Target, a DUF3617 domain-containing protein from Phreatobacter: MRRLFILLLALSPTPVAFAQTTGDTLPTRRAGQWDIRMQMEGRDGGPEIVARVCTDAETERLLMAHAMGGMGLSCRRNEVRRVGADYRIETDCDLGGMRSQSTAVASGDFQTAYTMRIEGSVAMPGRPVQKTLMVQQARWVGAACTGGMVPGDMETAGQRFNVRNLPRMSN

Starting design, a 78-residue minibinder: DLDDVKALKIQAAKKTGDKTTLNLISENGKKWKLEIEGDKYKLTDIATSKVYSNEEVMKKVSSFHVNPYDFGLVIFLD

Backbone model:
Amino acid sequence: MRRLFILLLALSPTPVAFAQTTGDTLPTRRAGQWDIRMQMEGRDGGPEIVARVCTDAETERLLMAHAMGGMGLSCRRNEVRRVGADYRIETDCDLGGMRSQSTAVASGDFQTAYTMRIEGSVAMPGRPVQKTLMVQQARWVGAACTGGMVPGDMETAGQRFNVRNLPRMSN
Amino acid sequence: DLDDVKALKIQAAKKTGDKTTLNLISENGKKWKLEIEGDKYKLTDIATSKVYSNEEVMKKVSSFHVNPYDFGLVIFLD
């Protein structure tokens, strides 16, 4: 007896709307103002980068799209996974001839505070691989943004921009 | 002056063909433009128009990090 030929199911439905991955996403932060500090860990006296963001649900999505899709990076990996109460982010991206491979862990409640620890390596032509660790600490200030900021505003070292006014990001 | 800054944070990016242009802000509030063509870099201090060559940029850059929330890209300098 031959059982042949289940040669068939070559035709599985191709879900047209399912080009996106099935990974997790980072949580939406509470609307309002967030004060954010970033610093290389282990470099005592290294630069602290300070920023303020005024956000709501719509501008949160715009800001994340600009940060990930419009940085001029070419990423072969950009994945988010929830791990318990934390979020793990894996990236593998090029910026010209430099390559960064990193693992970040975002932790906190994303309503009053969160921390992001970003461990990685950077490779450049003709140079040894550099190991890096950056820490971002964020705290919610309040629902009303200060200094005349409106949702979508971000201010870095005294330079203010609104996400709605940024140039169109690359495809 | 490039020796006076330790970090550059992305504000915006534009890609045209094989050229990528990044608008960056340093921790002291100065504005910079980084142009990337292939694996070559050219960095401009916007206020002074001073241009830093690929070799100067490569000597100064120590790392870069991708951040999915607010900063997207941060470049650290030695």

The site is a largely hydrophobic surface of target strands, helices and loops, rich in methionine. The binder meets it mainly with its own strands and a loop near its C-terminus. All structures and effects on binding here come from computation, not experiment. Each mutant is built on and compared with the baseline, the best design so far. Swaps are always in the binder, and they come in groups, so individual causes are inferred.

## Mutant 1

Here is the prediction for Glu27→Trp with Val66→Thr: binding is sharply down. The loop tryptophan leaves target Pro47 for Met38, Ile49 and Thr156. Threonine loses target Met71 and puts a hydroxyl among greasy side chains, which may be costly.

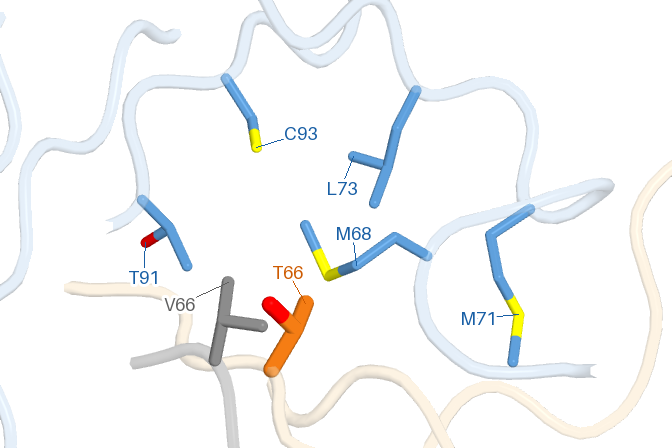
Val66→Thr near target Met68, Met71 and Leu73, with the old side chain gray, the new orange and target residues blue. Here and below, any dashes link polar atoms that lie close in one sampled model; a bond that most other predictions lack is treated as absent in the text.

## Mutant 2

The predicted effect of Leu22→Phe, Ser26→Met, Pro68→Arg and Leu73→Tyr is strongly detrimental. Loop residue Arg68 hydrogen-bonds to target Asn78 but brings charge beside Leu26, Ile89 and Met116, probably a poor fit. Binder Tyr73 leaves target Leu95, which binder Phe22 now touches.

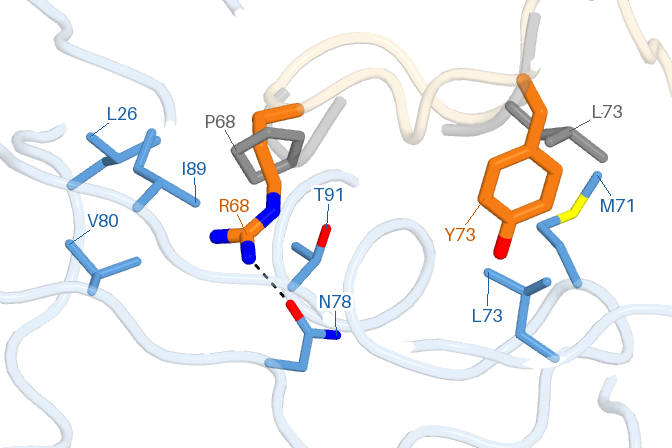
Pro68→Arg and Leu73→Tyr near target Leu26, Met71, Asn78 and Ile89.

## Mutant 3

With His65→Asn, Val66→Phe, Pro68→Asn and Phe76→Met, binding is expected to decrease. Asn68 only grazes target Leu26, where proline sat snugly. On the strands, Asn65 gives up target Thr132 and Met134, and Met76 loses target Pro47.

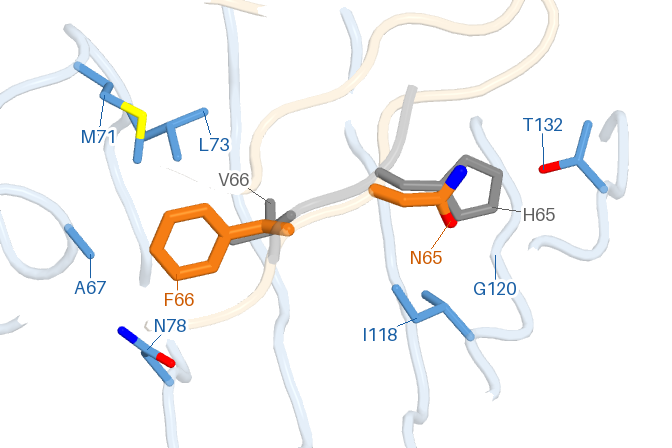
Val66→Phe and His65→Asn near target Ala67, Met71 and Ile118.

## Mutant 4

For Ile25→Ala with Phe76→Ile, predicted affinity falls steeply. Both strand residues shrink, apparently leaving hydrophobic surface uncovered: Ala25 loses target Thr156, and Ile76 keeps target Met40 but loses Pro47 and Met134. Binder Asp70's salt bridge to target Arg29 also goes.

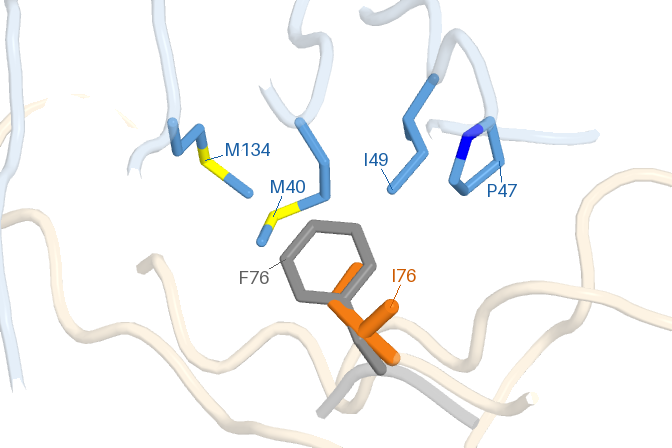
Phe76→Ile near target Met40, Pro47 and Met134.

## Mutant 5

The computed call for Ala12→Ser with Ser63→Gly: binding is up. Neither new strand residue does more than brush the target, so direct contacts don't explain the gain. Glycine may let the strand settle, since neighboring Phe64 now reaches target Leu73 and Cys93. Both swaps enter the baseline.

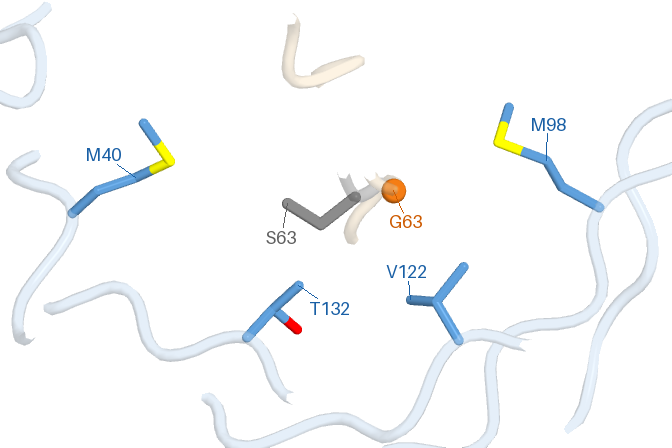
Ser63→Gly near target Met98, Val122 and Thr132.

## Mutant 6

The modelled effect of Gln11→Val, Ser62→Gln, Phe64→Tyr and Asp78→Trp on binding is very unfavorable. Tyr64 hydrogen-bonds to the target's backbone but loses target Leu73, suggesting that the hydroxyl repositions the ring. Terminal Trp78 exchanges a salt bridge with target Arg127 for contact around Met40 and Pro47.

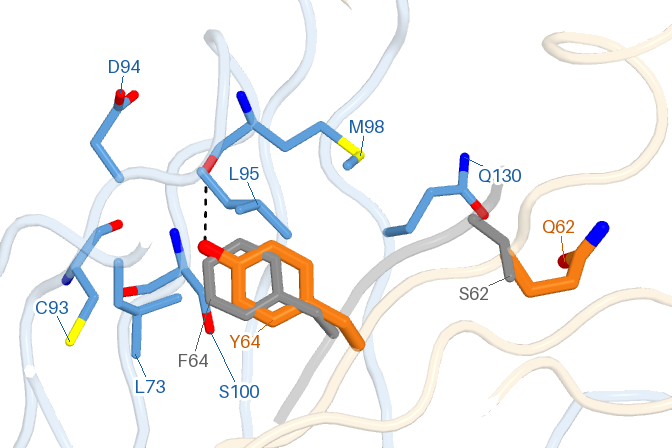
Phe64→Tyr and Ser62→Gln near target Cys93, Leu95, Ser100 and Gln130.

## Mutant 7

Once Ala13→Val, Ile25→Ala, Tyr69→Glu and Phe71→Tyr are made, binding is expected to drop sharply. Tyr69 lay among target Leu26, Arg29, Met64, Phe110, Tyr114 and Met116. Glutamate keeps only Tyr114 and Met116, and its charge probably suits this oily pocket badly. In the same binder loop, Tyr71 loses target Leu63 and Val163.

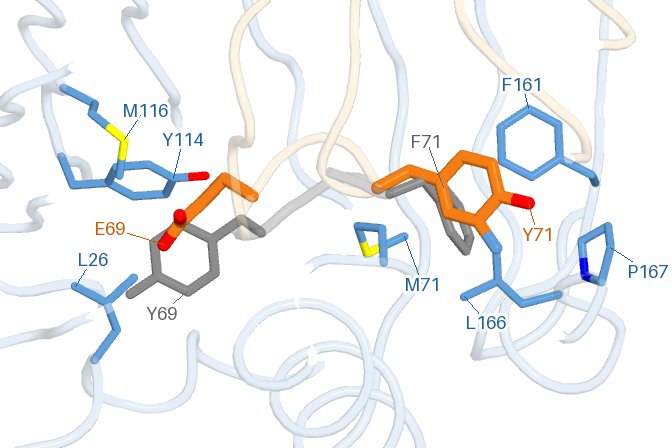
Tyr69→Glu and Phe71→Tyr near target Tyr114, Met116 and Phe161.

## Mutant 8

For Phe64→Leu, Tyr69→Ile, Phe71→Met and Leu73→Trp, predicted affinity falls far below the baseline. The binder shifts on the target. Ile69 leaves the tyrosine's pocket, Met71 loses target Phe161, and Trp73 takes over the patch around target Leu95 that Phe64 held. The replaced rings may have helped fix the binder's position.

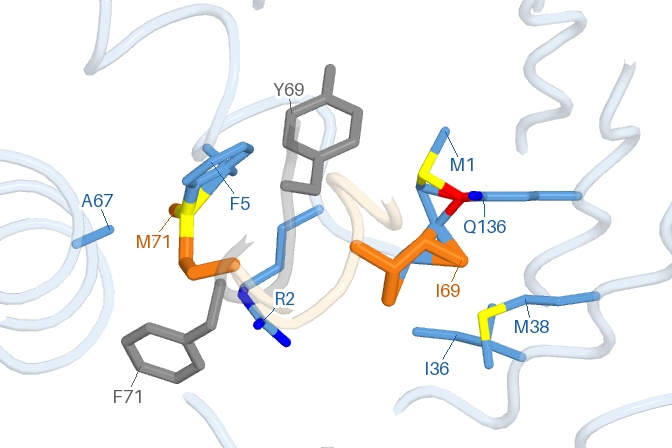
Tyr69→Ile and Phe71→Met near target Ile36, Ala67 and Gln136, with the old binder laid onto the new pose.

## Mutant 9

Here is the prediction for Ile25→Leu with His65→Leu: binding is down. Leu65 keeps target Ile118 and Met134 but cannot retain histidine's hydrogen bond to Thr132. Leu25 actually gains target Thr156 and Ala157, so the contacts leave the cause unclear.

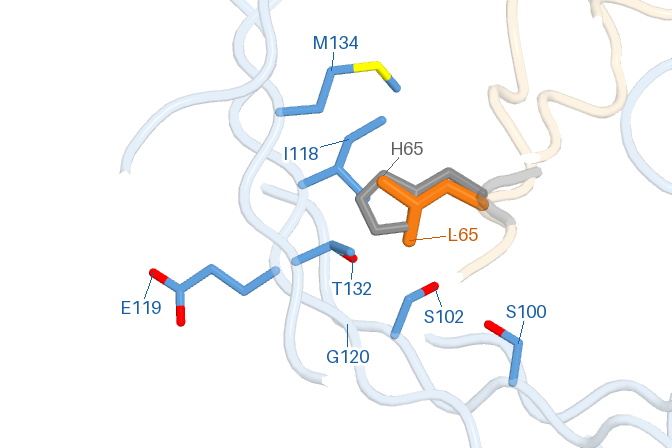
His65→Leu near target Ile118, Thr132 and Met134.

## Mutant 10

The predicted effect of Lys9→Val, Thr20→Lys, Ser62→Thr and Tyr69→Phe is favorable. Phe69 fills much the same pocket without tyrosine's hydrogen bonds, suggesting that the ring matters more than the hydroxyl. On the strands, Val9 rests against target Ile49, Lys20 hydrogen-bonds to the backbone of target Gly72, and Thr62 stays peripheral. All four join the baseline and share the credit.

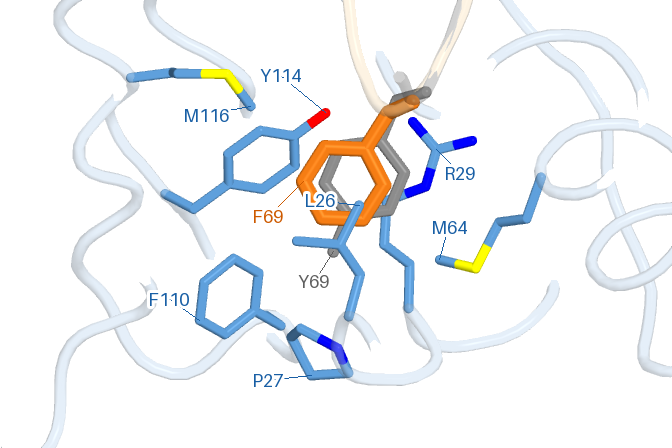
Tyr69→Phe near target Leu26, Phe110, Tyr114 and Met116.

## Mutant 11

With His65→Ile and Asp70→Gly, binding is expected to stay about level. The hydrogen bond to target Thr132 and the salt bridge to target Arg29 both disappear, so neither looks essential. Ile65 still covers target Ile118 and Met134. The baseline is unchanged.

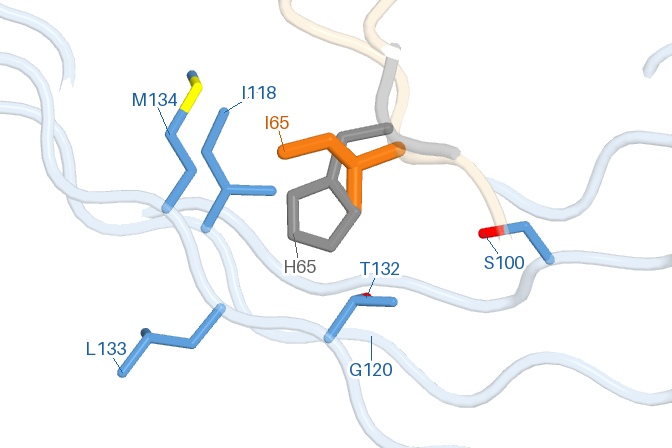
His65→Ile near target Ile118, Thr132 and Met134.

## Mutant 12

For Ala7→Tyr with Gln11→Ile, predicted affinity falls. On the first strand, Tyr7 gains target Pro47 and Ile49, and Ile11 keeps target Phe161. Losses elsewhere may outweigh this: binder Tyr41 slips off target Leu95, and binder Phe64 off target Cys93.

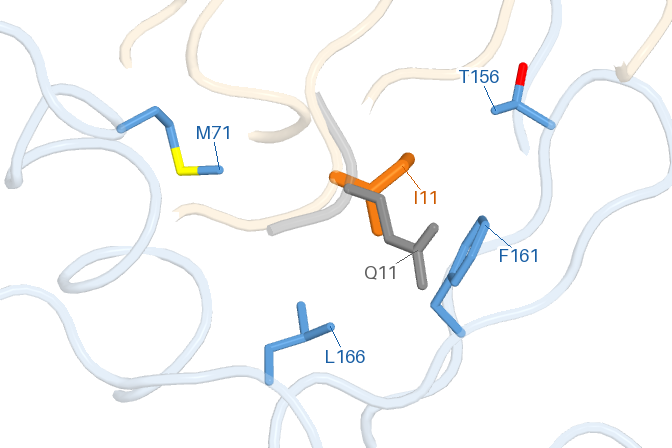
Gln11→Ile near target Phe161 and Leu166.

## Mutant 13

The computed call for Ile25→His, His65→Ser, Pro68→Asp and Val74→Ile: binding is down. His25 loses target Thr156 and Phe161, and Asp68 loses target Ile89 and Met116. Polar side chains seem poorly suited to either spot. Binder Phe64's backbone hydrogen bond to target Ser100 also breaks.

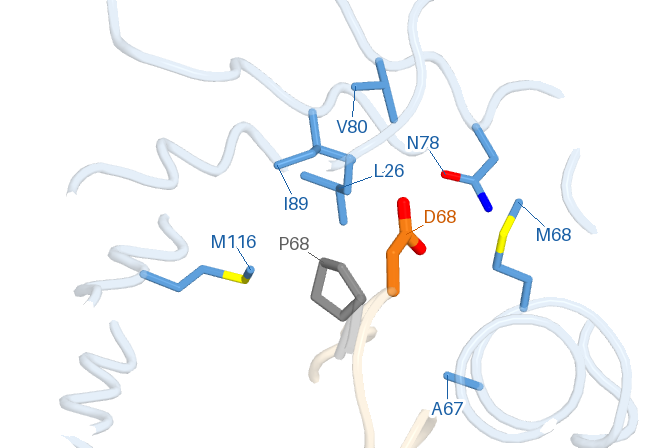
Pro68→Asp near target Leu26, Met68, Ile89 and Met116.

## Mutant 14

The modelled effect of Lys15→Tyr with Phe64→Ala on binding is detrimental. Ala64 keeps the backbone hydrogen bond to target Ser100 but loses the ring's packing against Cys93, Leu95 and Met98. Tyr15's new hydrogen bond to the backbone of target Met71 apparently cannot compensate.

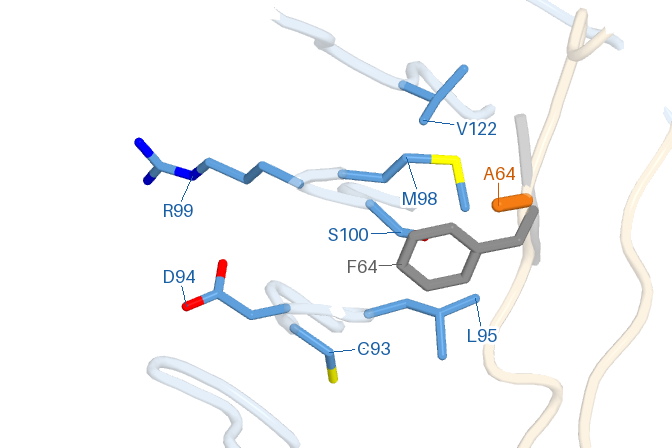
Phe64→Ala near target Cys93, Leu95, Met98 and Ser100.

## Mutant 15

Once Lys31→Arg, His65→Ala, Val66→Ala and Phe69→Met are made, binding is expected to hold roughly steady. Met69 reaches most of the ring's partners, so a flexible hydrophobic chain seems adequate. Both alanines make little contact, suggesting that binder positions 65 and 66 need no bulk. The swaps are not kept.

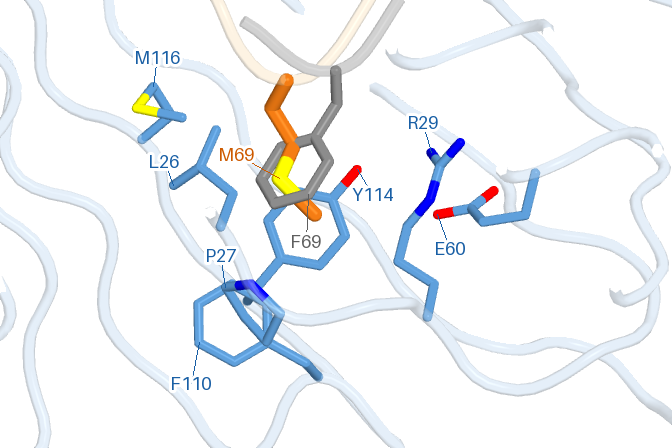
Phe69→Met near target Leu26, Phe110, Tyr114 and Met116.

## Mutant 16

For Ala7→Gly with Leu77→Asp, predicted affinity falls steeply. Neither position touches the target much before or after, so direct contacts explain little. Glycine and aspartate are both poor strand formers and may unsettle the binder's sheet.

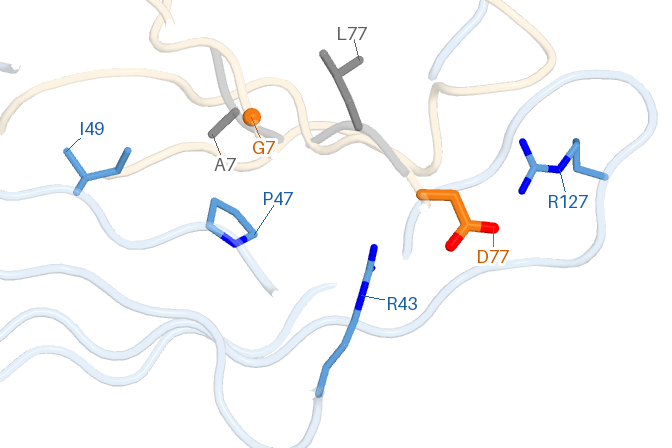
Ala7→Gly and Leu77→Asp near target Arg43, Pro47 and Ile49.

## Mutant 17

Here is the prediction for Lys20→Tyr with Asp70→Tyr: binding is sharply down. Tyr20 preserves the hydrogen bond to target Gly72, while Tyr70 leaves target Arg29 for Met38 and Ala51. Glycine was tolerated at binder position 70, so bulk is a likelier problem than the lost salt bridge.

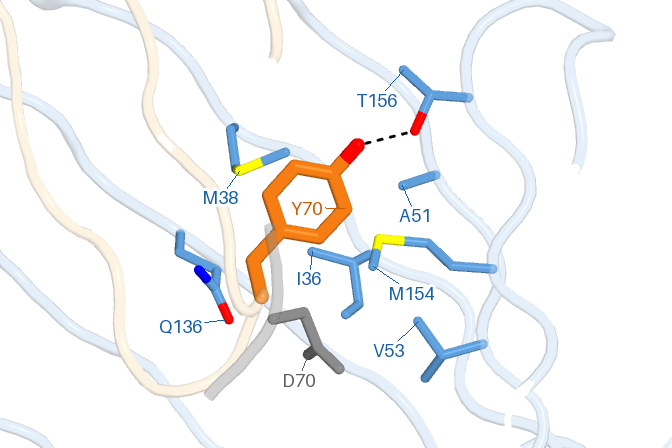
Asp70→Tyr near target Met38, Ala51 and Val53.

## Mutant 18

The predicted effect of Lys31→Arg with Gly72→Trp is strongly detrimental. Arg31, also present in a neutral mutant, merely loosens its contact with target Gln159. Trp72 is the likelier cause: it lies against target Ala51 and Met154, apparently displacing binder Phe71 from that alanine.

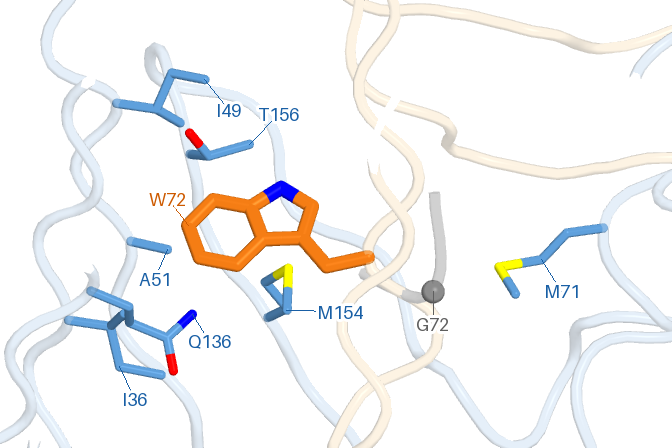
Gly72→Trp near target Ala51 and Met154.

## What the target wants

The best design, predicted to bind better than the start and with a confidently modelled interface, carries Lys9→Val, Ala12→Ser, Thr20→Lys, Ser62→Thr, Ser63→Gly and Tyr69→Phe: DLDDVKALVIQSAKKTGDKKTLNLISENGKKWKLEIEGDKYKLTDIATSKVYSNEEVMKKVTGFHVNPFDFGLVIFLD

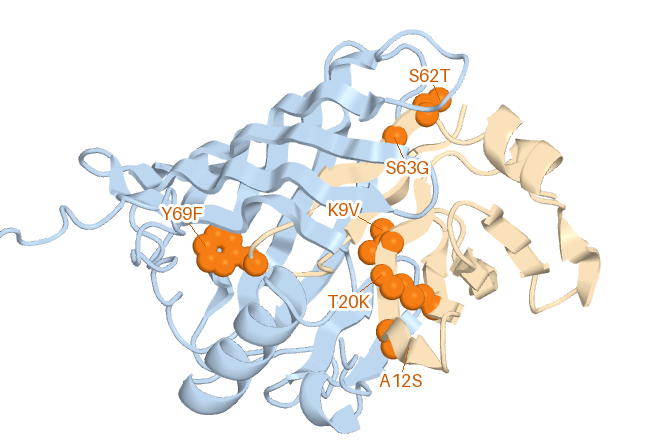
The final complex, target pale blue and binder pale orange, with side chains that differ from the start as orange spheres.

The predictions favor hydrophobic side chains that fit closely. Binder Phe64 covers target Leu95 and Met98, binder Phe71 meets target Met154 and Phe161, and binder Phe76 spans target Met40 and Met134. Position 69 needs a ring or methionine for the pocket by target Phe110 and Tyr114. Every mutant that replaces binder Ile25 or Pro68 fares worse, though always alongside other swaps. Binder Tyr41, never varied, hydrogen-bonds to the target's backbone around Leu95.

Binder positions 65 and 66 tolerate alanine, and the salt bridge at 70 appears optional. The predictions argue against charge at 68 or 69, hydroxyls on the rings at 64 and 71, large aromatics at 70, 72 or 73, and poor strand formers at 7 and 77.